# Mutating a minibinder against a bacterial cupin protein

A tryptophan sits on a strand of the target, a bacterial cupin domain-containing protein, near loops that carry a mixture of aromatic and polar side chains. A helical minibinder of 74 residues is modelled against this site. The structures and binding effects described here may be plausible, but all are computed and none is measured.

Target sequence: MYVKPDIQTFQCKDDGKIPNNGRFPIIVYKQVFTNTPSEIEPAFNRHGWTNSWVNGIFDYHHYHTNTHEVLGVRSGDAVVQIGGEQGERLEIQTGDVIVLPAGTGHKRLSQSPDFSVVGAYPNGQSPNLKKGDTGSRAQSLSEIKQVPAAETDPVFGERGPLLDYWKDCKEDGCD

Starting binder: QSRENLTPREREALRRFSQLINAAAHGQDVDPEIFEYGQEVVRARDKAAGRELLEEWGEHLSPEVRRALEAAVQ

Predicted starting complex, target first:
Amino acid sequence: MYVKPDIQTFQCKDDGKIPNNGRFPIIVYKQVFTNTPSEIEPAFNRHGWTNSWVNGIFDYHHYHTNTHEVLGVRSGDAVVQIGGEQGERLEIQTGDVIVLPAGTGHKRLSQSPDFSVVGAYPNGQSPNLKKGDTGSRAQSLSEIKQVPAAETDPVFGERGPLLDYWKDCKEDGCD
Amino acid sequence: QSRENLTPREREALRRFSQLINAAAHGQDVDPEIFEYGQEVVRARDKAAGRELLEEWGEHLSPEVRRALEAAVQ
Repeated sequence: MYVKPDIQTFQCKDDGKIPNNGRFPIIVYKQVFTNTPSEIEPAFNRHGWTNSWVNGIFDYHHYHTNTHEVLGVRSGDAVVQIGGEQGERLEIQTGDVIVLPAGTGHKRLSQSPDFSVVGAYPNGQSPNLKKGDTGSRAQSLSEIKQVPAAETDPVFGERGPLLDYWKDCKEDGCD
Repeated sequence: QSRENLTPREREALRRFSQLINAAAHGQDVDPEIFEYGQEVVRARDKAAGRELLEEWGEHLSPEVRRALEAAVQ
């Protein structure tokens, strides 16, 4: 049993350089692993978010057009910019989890010396790496649009809040 | 260059290799069996896939992994 989590969502619009995702919001789970940061990676993997790693967040804006990404703060704290140069700036700390839908720009602005995150992907997808002004923008928009909603919440599994926030009438079954 | 001639085993090897290279770019250890076979498939069958990985992730790879991937795509 868990206490009701502090979950925040927001949407980032395509800003002409960073496409972001027009269907799915970014989801921030505050302090869901504060007392159990070593359990972050096993929890992601158990819920089908795999191909995981532990490292920092790159200090330049980048995004992935072929997969969603989850980041869990395993140690320290940071300020990250989400959604491009005019996007949201988030303060994140140990135990926080952020789900980034495909196309979401992200960049680390500052960090404590011990900052680290666990990164993982639905079904172990291998992310590509896009950096704003490079490549075909039309192709990137098309690729992002084709990434389906995840089937599980990386924190809570088959019945987690992600499944509610990421409902999309165009994916299947909606009228 | 063409991927239509790859066997199912070779396609799986490239998929696992891509996962391994992305993970290595994030500081994870390289499974030597996956790395060796993936390099062989890149070198023998699909150098373009290896060049794409190198272009996207190369600056984040250790010198040893980067050099091996560079050699495979020669």

Each candidate is made from the best design so far, the incumbent, and compared with it.

## Glutamate in place of Gln28

Gln28, in a binder loop, lies against the target's Trp53 and hydrogen-bonds to the backbone of Val54. Glutamate is predicted to leave the binder holding the target far less tightly. The candidate cannot be placed reliably, but one likely reason is that glutamate, though shaped like glutamine, brings a charge and lacks the amide's hydrogen-bond donor.

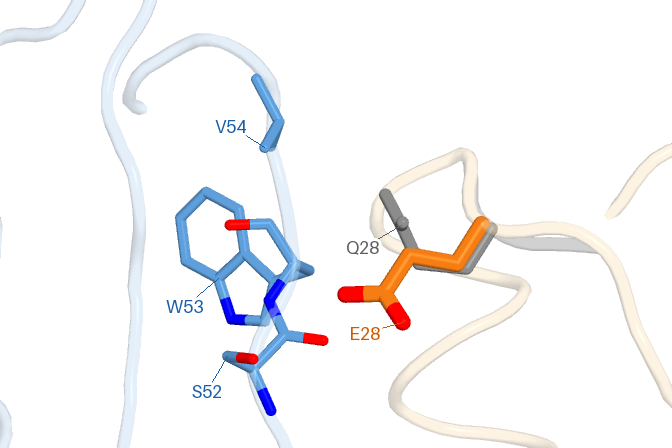
Glutamate (orange) in place of Gln28 (gray), overlaid on the earlier pose, with target residues Ser52, Trp53 and Val54 (blue). The close-ups each come from a single predicted structure, whose polar contacts are dashed; some don't hold up in repeat predictions, and the text doesn't count them.

## Asparagine in place of His26

His26, in the binder's first helix, touches the target's Trp53 and Phe58, while its backbone hydrogen-bonds to Asn55. Against the incumbent, the asparagine variant's computed binding is judged far worse. Its position on the target is uncertain. A small amide probably cannot reproduce the fit of histidine's ring against these aromatic residues.

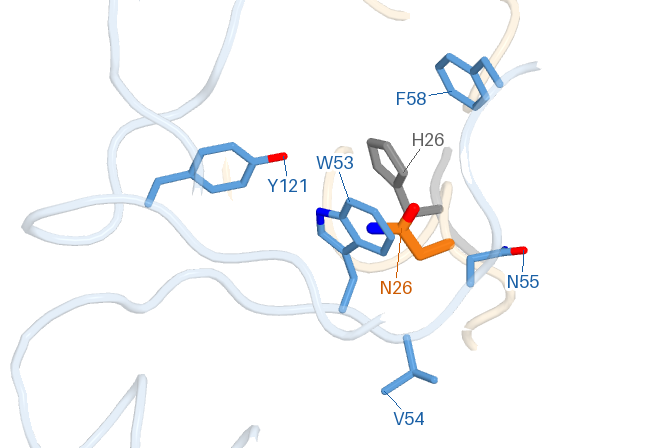
Asparagine in place of His26, overlaid on the earlier pose, near target residues Trp53, Asn55 and Phe58.

## Lysine in place of Arg16, glycine in place of Gln28

Arg16, in the first helix, has no lasting target contact, whereas Gln28 meets the target's Trp53 and Val54. With lysine and glycine in their respective places, the candidate shows greatly reduced predicted binding and no dependable bound structure. Losing the glutamine is the likelier cause, although this pair alone cannot separate the mutations.

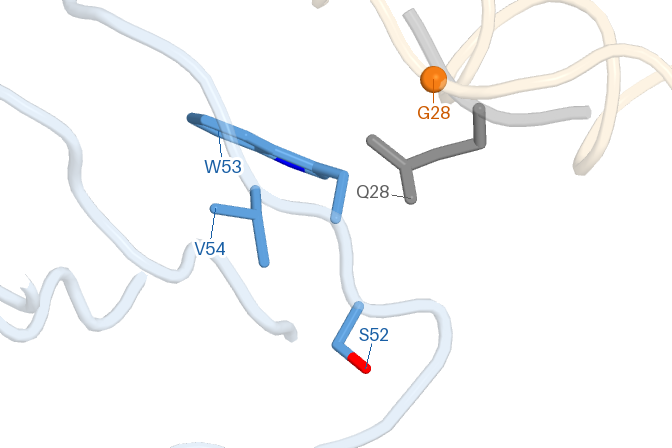
Glycine in place of Gln28, with target residues Ser52, Trp53 and Val54.

## Isoleucine in place of Ala23

The change is isoleucine for Ala23, a first-helix residue without steady target contact. The binder's modelled hold becomes much looser, and no clear binding arrangement emerges. A rigid, branched hydrocarbon may fit poorly beside the target's polar Asn51 and Ser52.

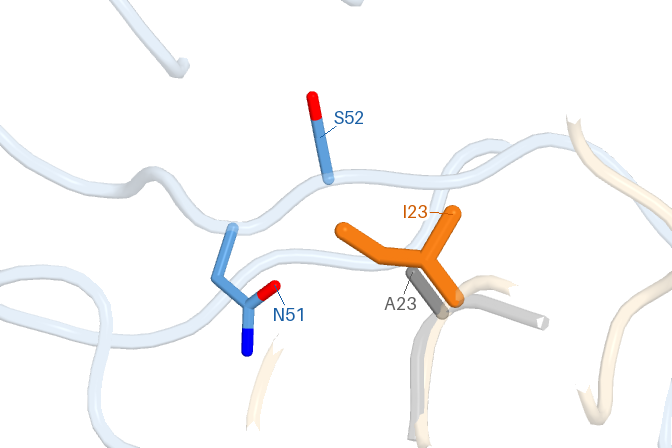
Isoleucine in place of Ala23, overlaid on the earlier pose, with target residues Asn51 and Ser52.

## Glycine in place of Gln28

Here glycine alone replaces Gln28, removing the side chain that meets the target's Trp53 and Val54. The expected strength of binding shrinks sharply, and the complex cannot be modelled with confidence. This mutation is thus enough to account for the earlier pair's result, presumably through lost contacts and a more flexible loop.

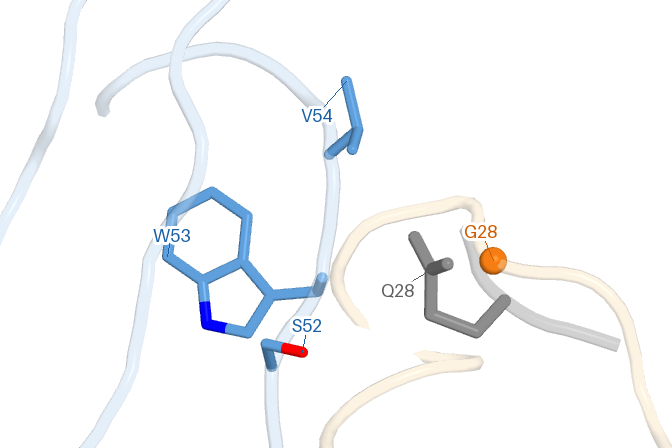
Glycine in place of Gln28, beside target residues Ser52, Trp53 and Val54.

## Tyrosine in place of His26

Tyrosine puts a different ring where His26 meets the target's Trp53 and Phe58. The candidate is predicted to be a far worse binder than the incumbent. No trustworthy structure results, but aromatic character alone seems insufficient: the longer side chain and its hydroxyl may not suit the space.

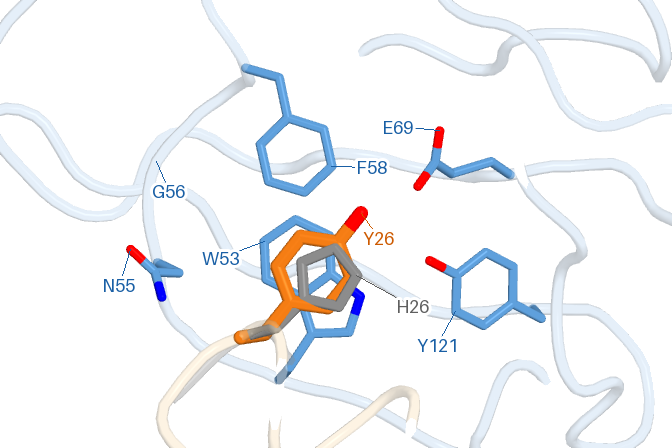
Tyrosine in place of His26, with target residues including Trp53, Phe58, Glu69 and Tyr121.

## Threonine in place of Arg15

Arg15, in the first helix, only grazes the target's Ser126. Threonine is expected to leave the binder holding about as tightly. It makes no persistent contact, suggesting that the arginine's touch contributes little. The starting design remains the incumbent.

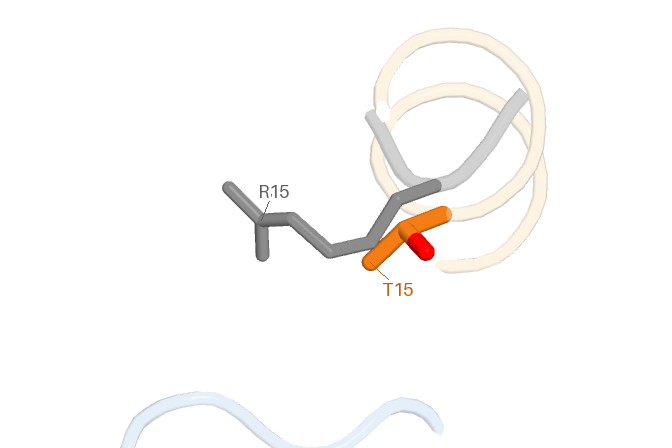
Threonine in place of Arg15, with no target residue close enough to draw.

## Aspartate in place of Glu56

Glu56, in the binder's third helix, rests against the target's Asn128. Compared with the incumbent, the aspartate variant is judged far better in predicted binding. Asp56 touches both Asn128 and Leu129 of the target. With the same charge and one less methylene group, it may settle against this loop with less loss of freedom. This candidate becomes the incumbent.

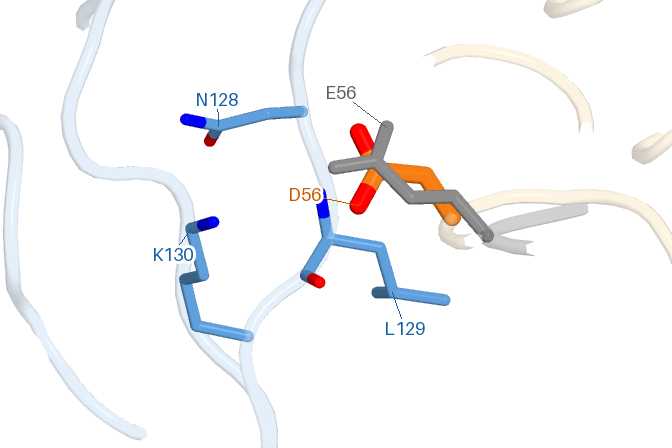
Aspartate in place of Glu56, with target residues Asn128, Leu129 and Lys130.

## Glutamate in place of Tyr37

Tyr37, in the second helix, makes no sustained contact with the target. The glutamate variant shows improved computed binding. Glu37 makes no such contact either, so the interface contacts do not explain the gain. The mutation is carried forward with Asp56.

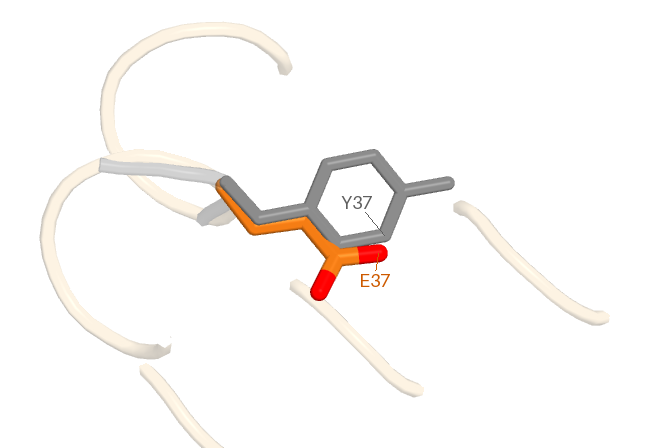
Glutamate in place of Tyr37, with no target residue near enough to show.

## Serine in place of Gln28

Serine offers a short polar side chain where Gln28 reaches the target's Trp53 and the backbone of Val54. The predicted effect is a looser hold. Ser28 only brushes Trp53 and loses the hydrogen bond. Taken with glutamate and glycine, this suggests that the position needs both glutamine's reach and its neutral amide.

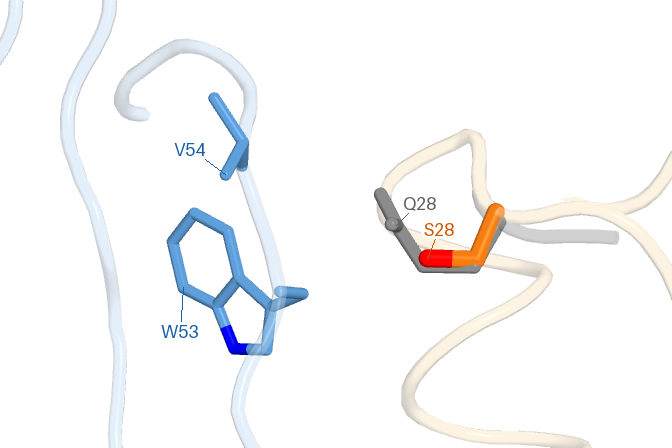
Serine in place of Gln28, with target residues Trp53 and Val54.

## Methionine in place of Gln39, glutamine in place of Trp57

Gln39, in the second helix, has no regular target contact. Trp57, in the third, lies against the target's Phe58, Pro127 and Leu129 and hydrogen-bonds to the Pro127 backbone. With methionine and glutamine substituted, predicted binding strength falls steeply, and the binder's placement is unresolved. Suspicion rests on the loss of the broad indole ring, though the two effects are not separated.

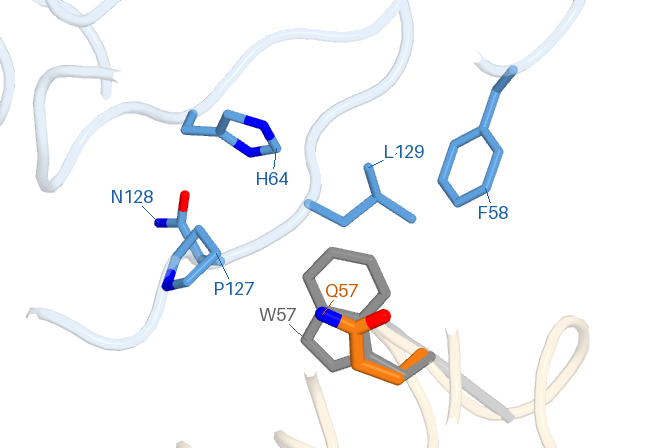
Glutamine in place of Trp57, overlaid on the earlier pose, near target residues Phe58, Pro127 and Leu129.

## Threonine in place of Trp57

Threonine alone now replaces the tryptophan that covers the target's Phe58, Pro127 and Leu129. This candidate is computed to be a much worse binder than the incumbent, with no reliable bound arrangement. Threonine is probably too small to span that nonpolar surface or reach the backbone carbonyl available to the indole NH.

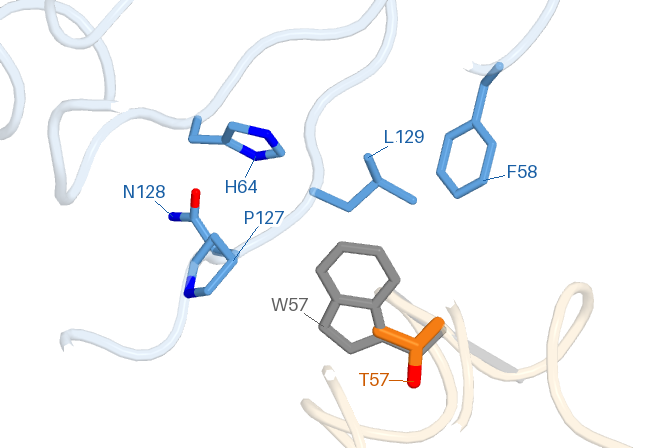
Threonine in place of Trp57, overlaid on the earlier pose, near target residues Phe58, Pro127 and Leu129.

## Glutamate in place of Asp56, tyrosine in place of His60

In the binder's third helix, Asp56 touches the target's Asn128 and Leu129, while His60 meets the target's Phe58 and Tyr60, hydrogen-bonding to the latter. Glutamate and tyrosine together are predicted to leave binding far weaker. The new contacts cannot be established. Restoring glutamate undoes a large earlier gain and could explain the fall, so tyrosine's own effect is unknown.

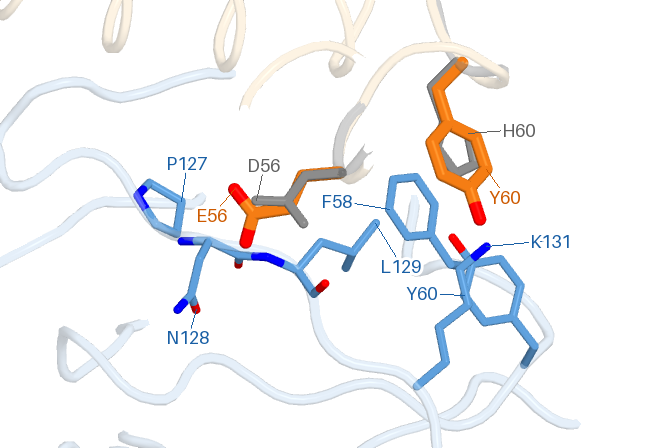
Glutamate in place of Asp56 and tyrosine in place of His60, overlaid on the earlier pose, near target residues Phe58, Tyr60, Asn128 and Leu129.

## Glutamine in place of Ala23, leucine in place of Gln39

Neither Ala23 in the first helix nor Gln39 in the second touches the target consistently. Set against the incumbent, the variant with glutamine and leucine is judged better in modelled binding. Gln23 hydrogen-bonds to the backbone of the target's Ser52, and the binder's Asn22 gains a hydrogen bond to the target's Asn51. Leu39 makes no steady contact.

A flexible polar side chain plausibly suits position 23 where isoleucine does not, but neither mutation is tested alone, so neither can take the credit. Both pass into the new incumbent.

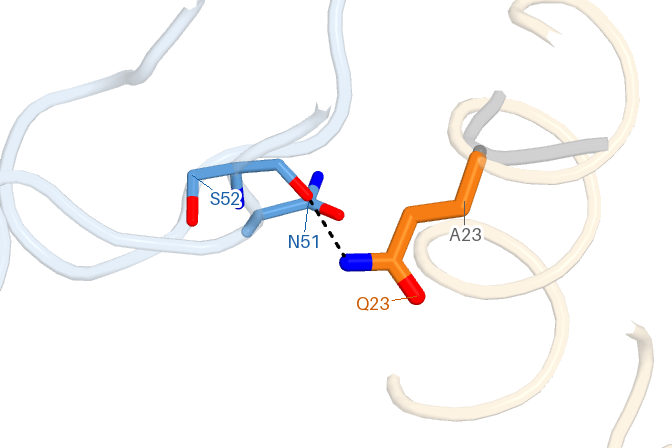
Glutamine in place of Ala23, with target residues Asn51 and Ser52.

## Tryptophan in place of His26

Tryptophan brings a double ring to the spot where His26 contacts the target's Trp53, Asn55 and Phe58. The variant shows reduced predicted binding. Trp26 keeps those contacts and also leans on Asn55. Elsewhere, the binder's Asn22 gains contact with Ser126, its Gln23 a hydrogen bond to Asn51, and its Asp56 a salt bridge with Lys130.

However, the binder's Gln28 loses both Trp53 and Val54, and its His60 no longer rests against the target's Tyr60. The larger ring appears to shift the interface, costing contacts worth more than those it adds.

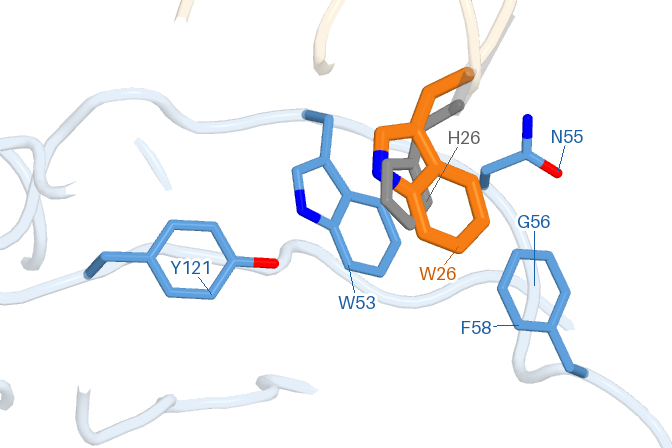
Tryptophan in place of His26, with target residues including Trp53, Asn55 and Phe58.

## Lysine in place of Asn22

Lysine replaces Asn22, a first-helix residue that hydrogen-bonds to the target's Asn51 and touches Pro127. The expected hold on the target is much looser, and no convincing complex is obtained. A long, charged side chain may be hard to accommodate where the compact amide fits.

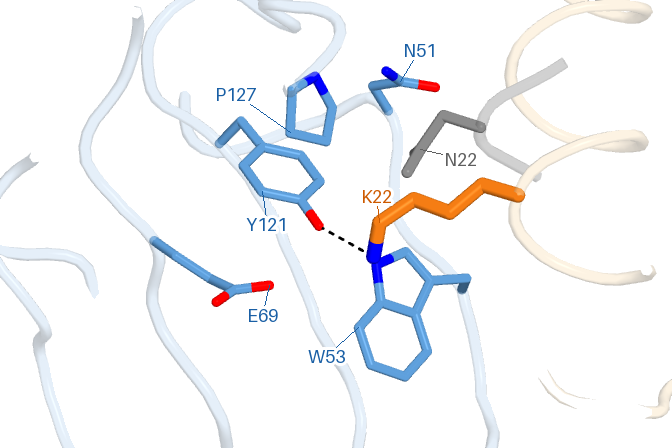
Lysine in place of Asn22, overlaid on the earlier pose, near target residues Asn51, Trp53, Tyr121 and Pro127.

## The resulting design

The best design overall carries Gln23, Glu37, Leu39 and Asp56. It is predicted to bind far better than the start, and its interface is modelled with confidence.

Final binder: QSRENLTPREREALRRFSQLINQAAHGQDVDPEIFEEGLEVVRARDKAAGRELLEDWGEHLSPEVRRALEAAVQ

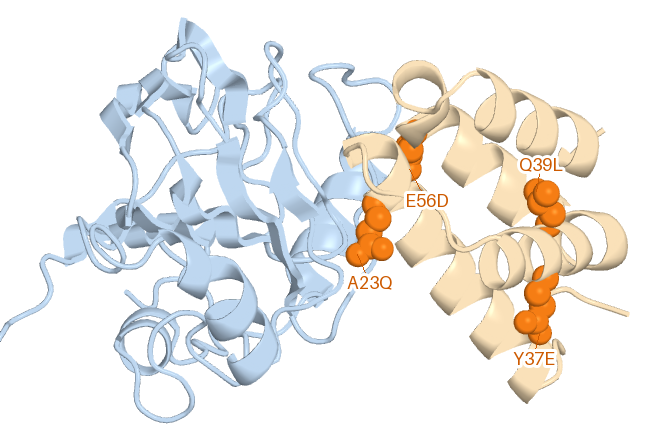
The whole final complex, with the target pale blue, the binder pale orange and the side chains that differ from the start as orange spheres.

## What this target asks of a binder

Around the target's Trp53 and Phe58, the predictions favor histidine at binder position 26 and glutamine at 28, which reaches the Val54 backbone. Along the target loop from Pro127 to Leu129, they favor tryptophan's broad ring at 57 and the short acid aspartate at 56. Beside the target's Asn51 and Ser52, they favor asparagine at 22 and glutamine at 23, the latter tested only with leucine at 39. Glutamate at 37 is also preferred, for reasons the contacts do not reveal.

The binder's Gln19 hydrogen-bonds with the target's Gly124 and Ser126, its Glu59 pairs with Lys131, and its His60 meets Phe58 and Tyr60. These complete the modelled interface, although no candidate isolates their contributions.

The predictions argue against shortening Gln28 or making it acidic, exchanging His26 for a small amide or a larger ring, and shrinking Trp57. They also disfavor isoleucine at 23, lysine at 22 and the longer acid at 56.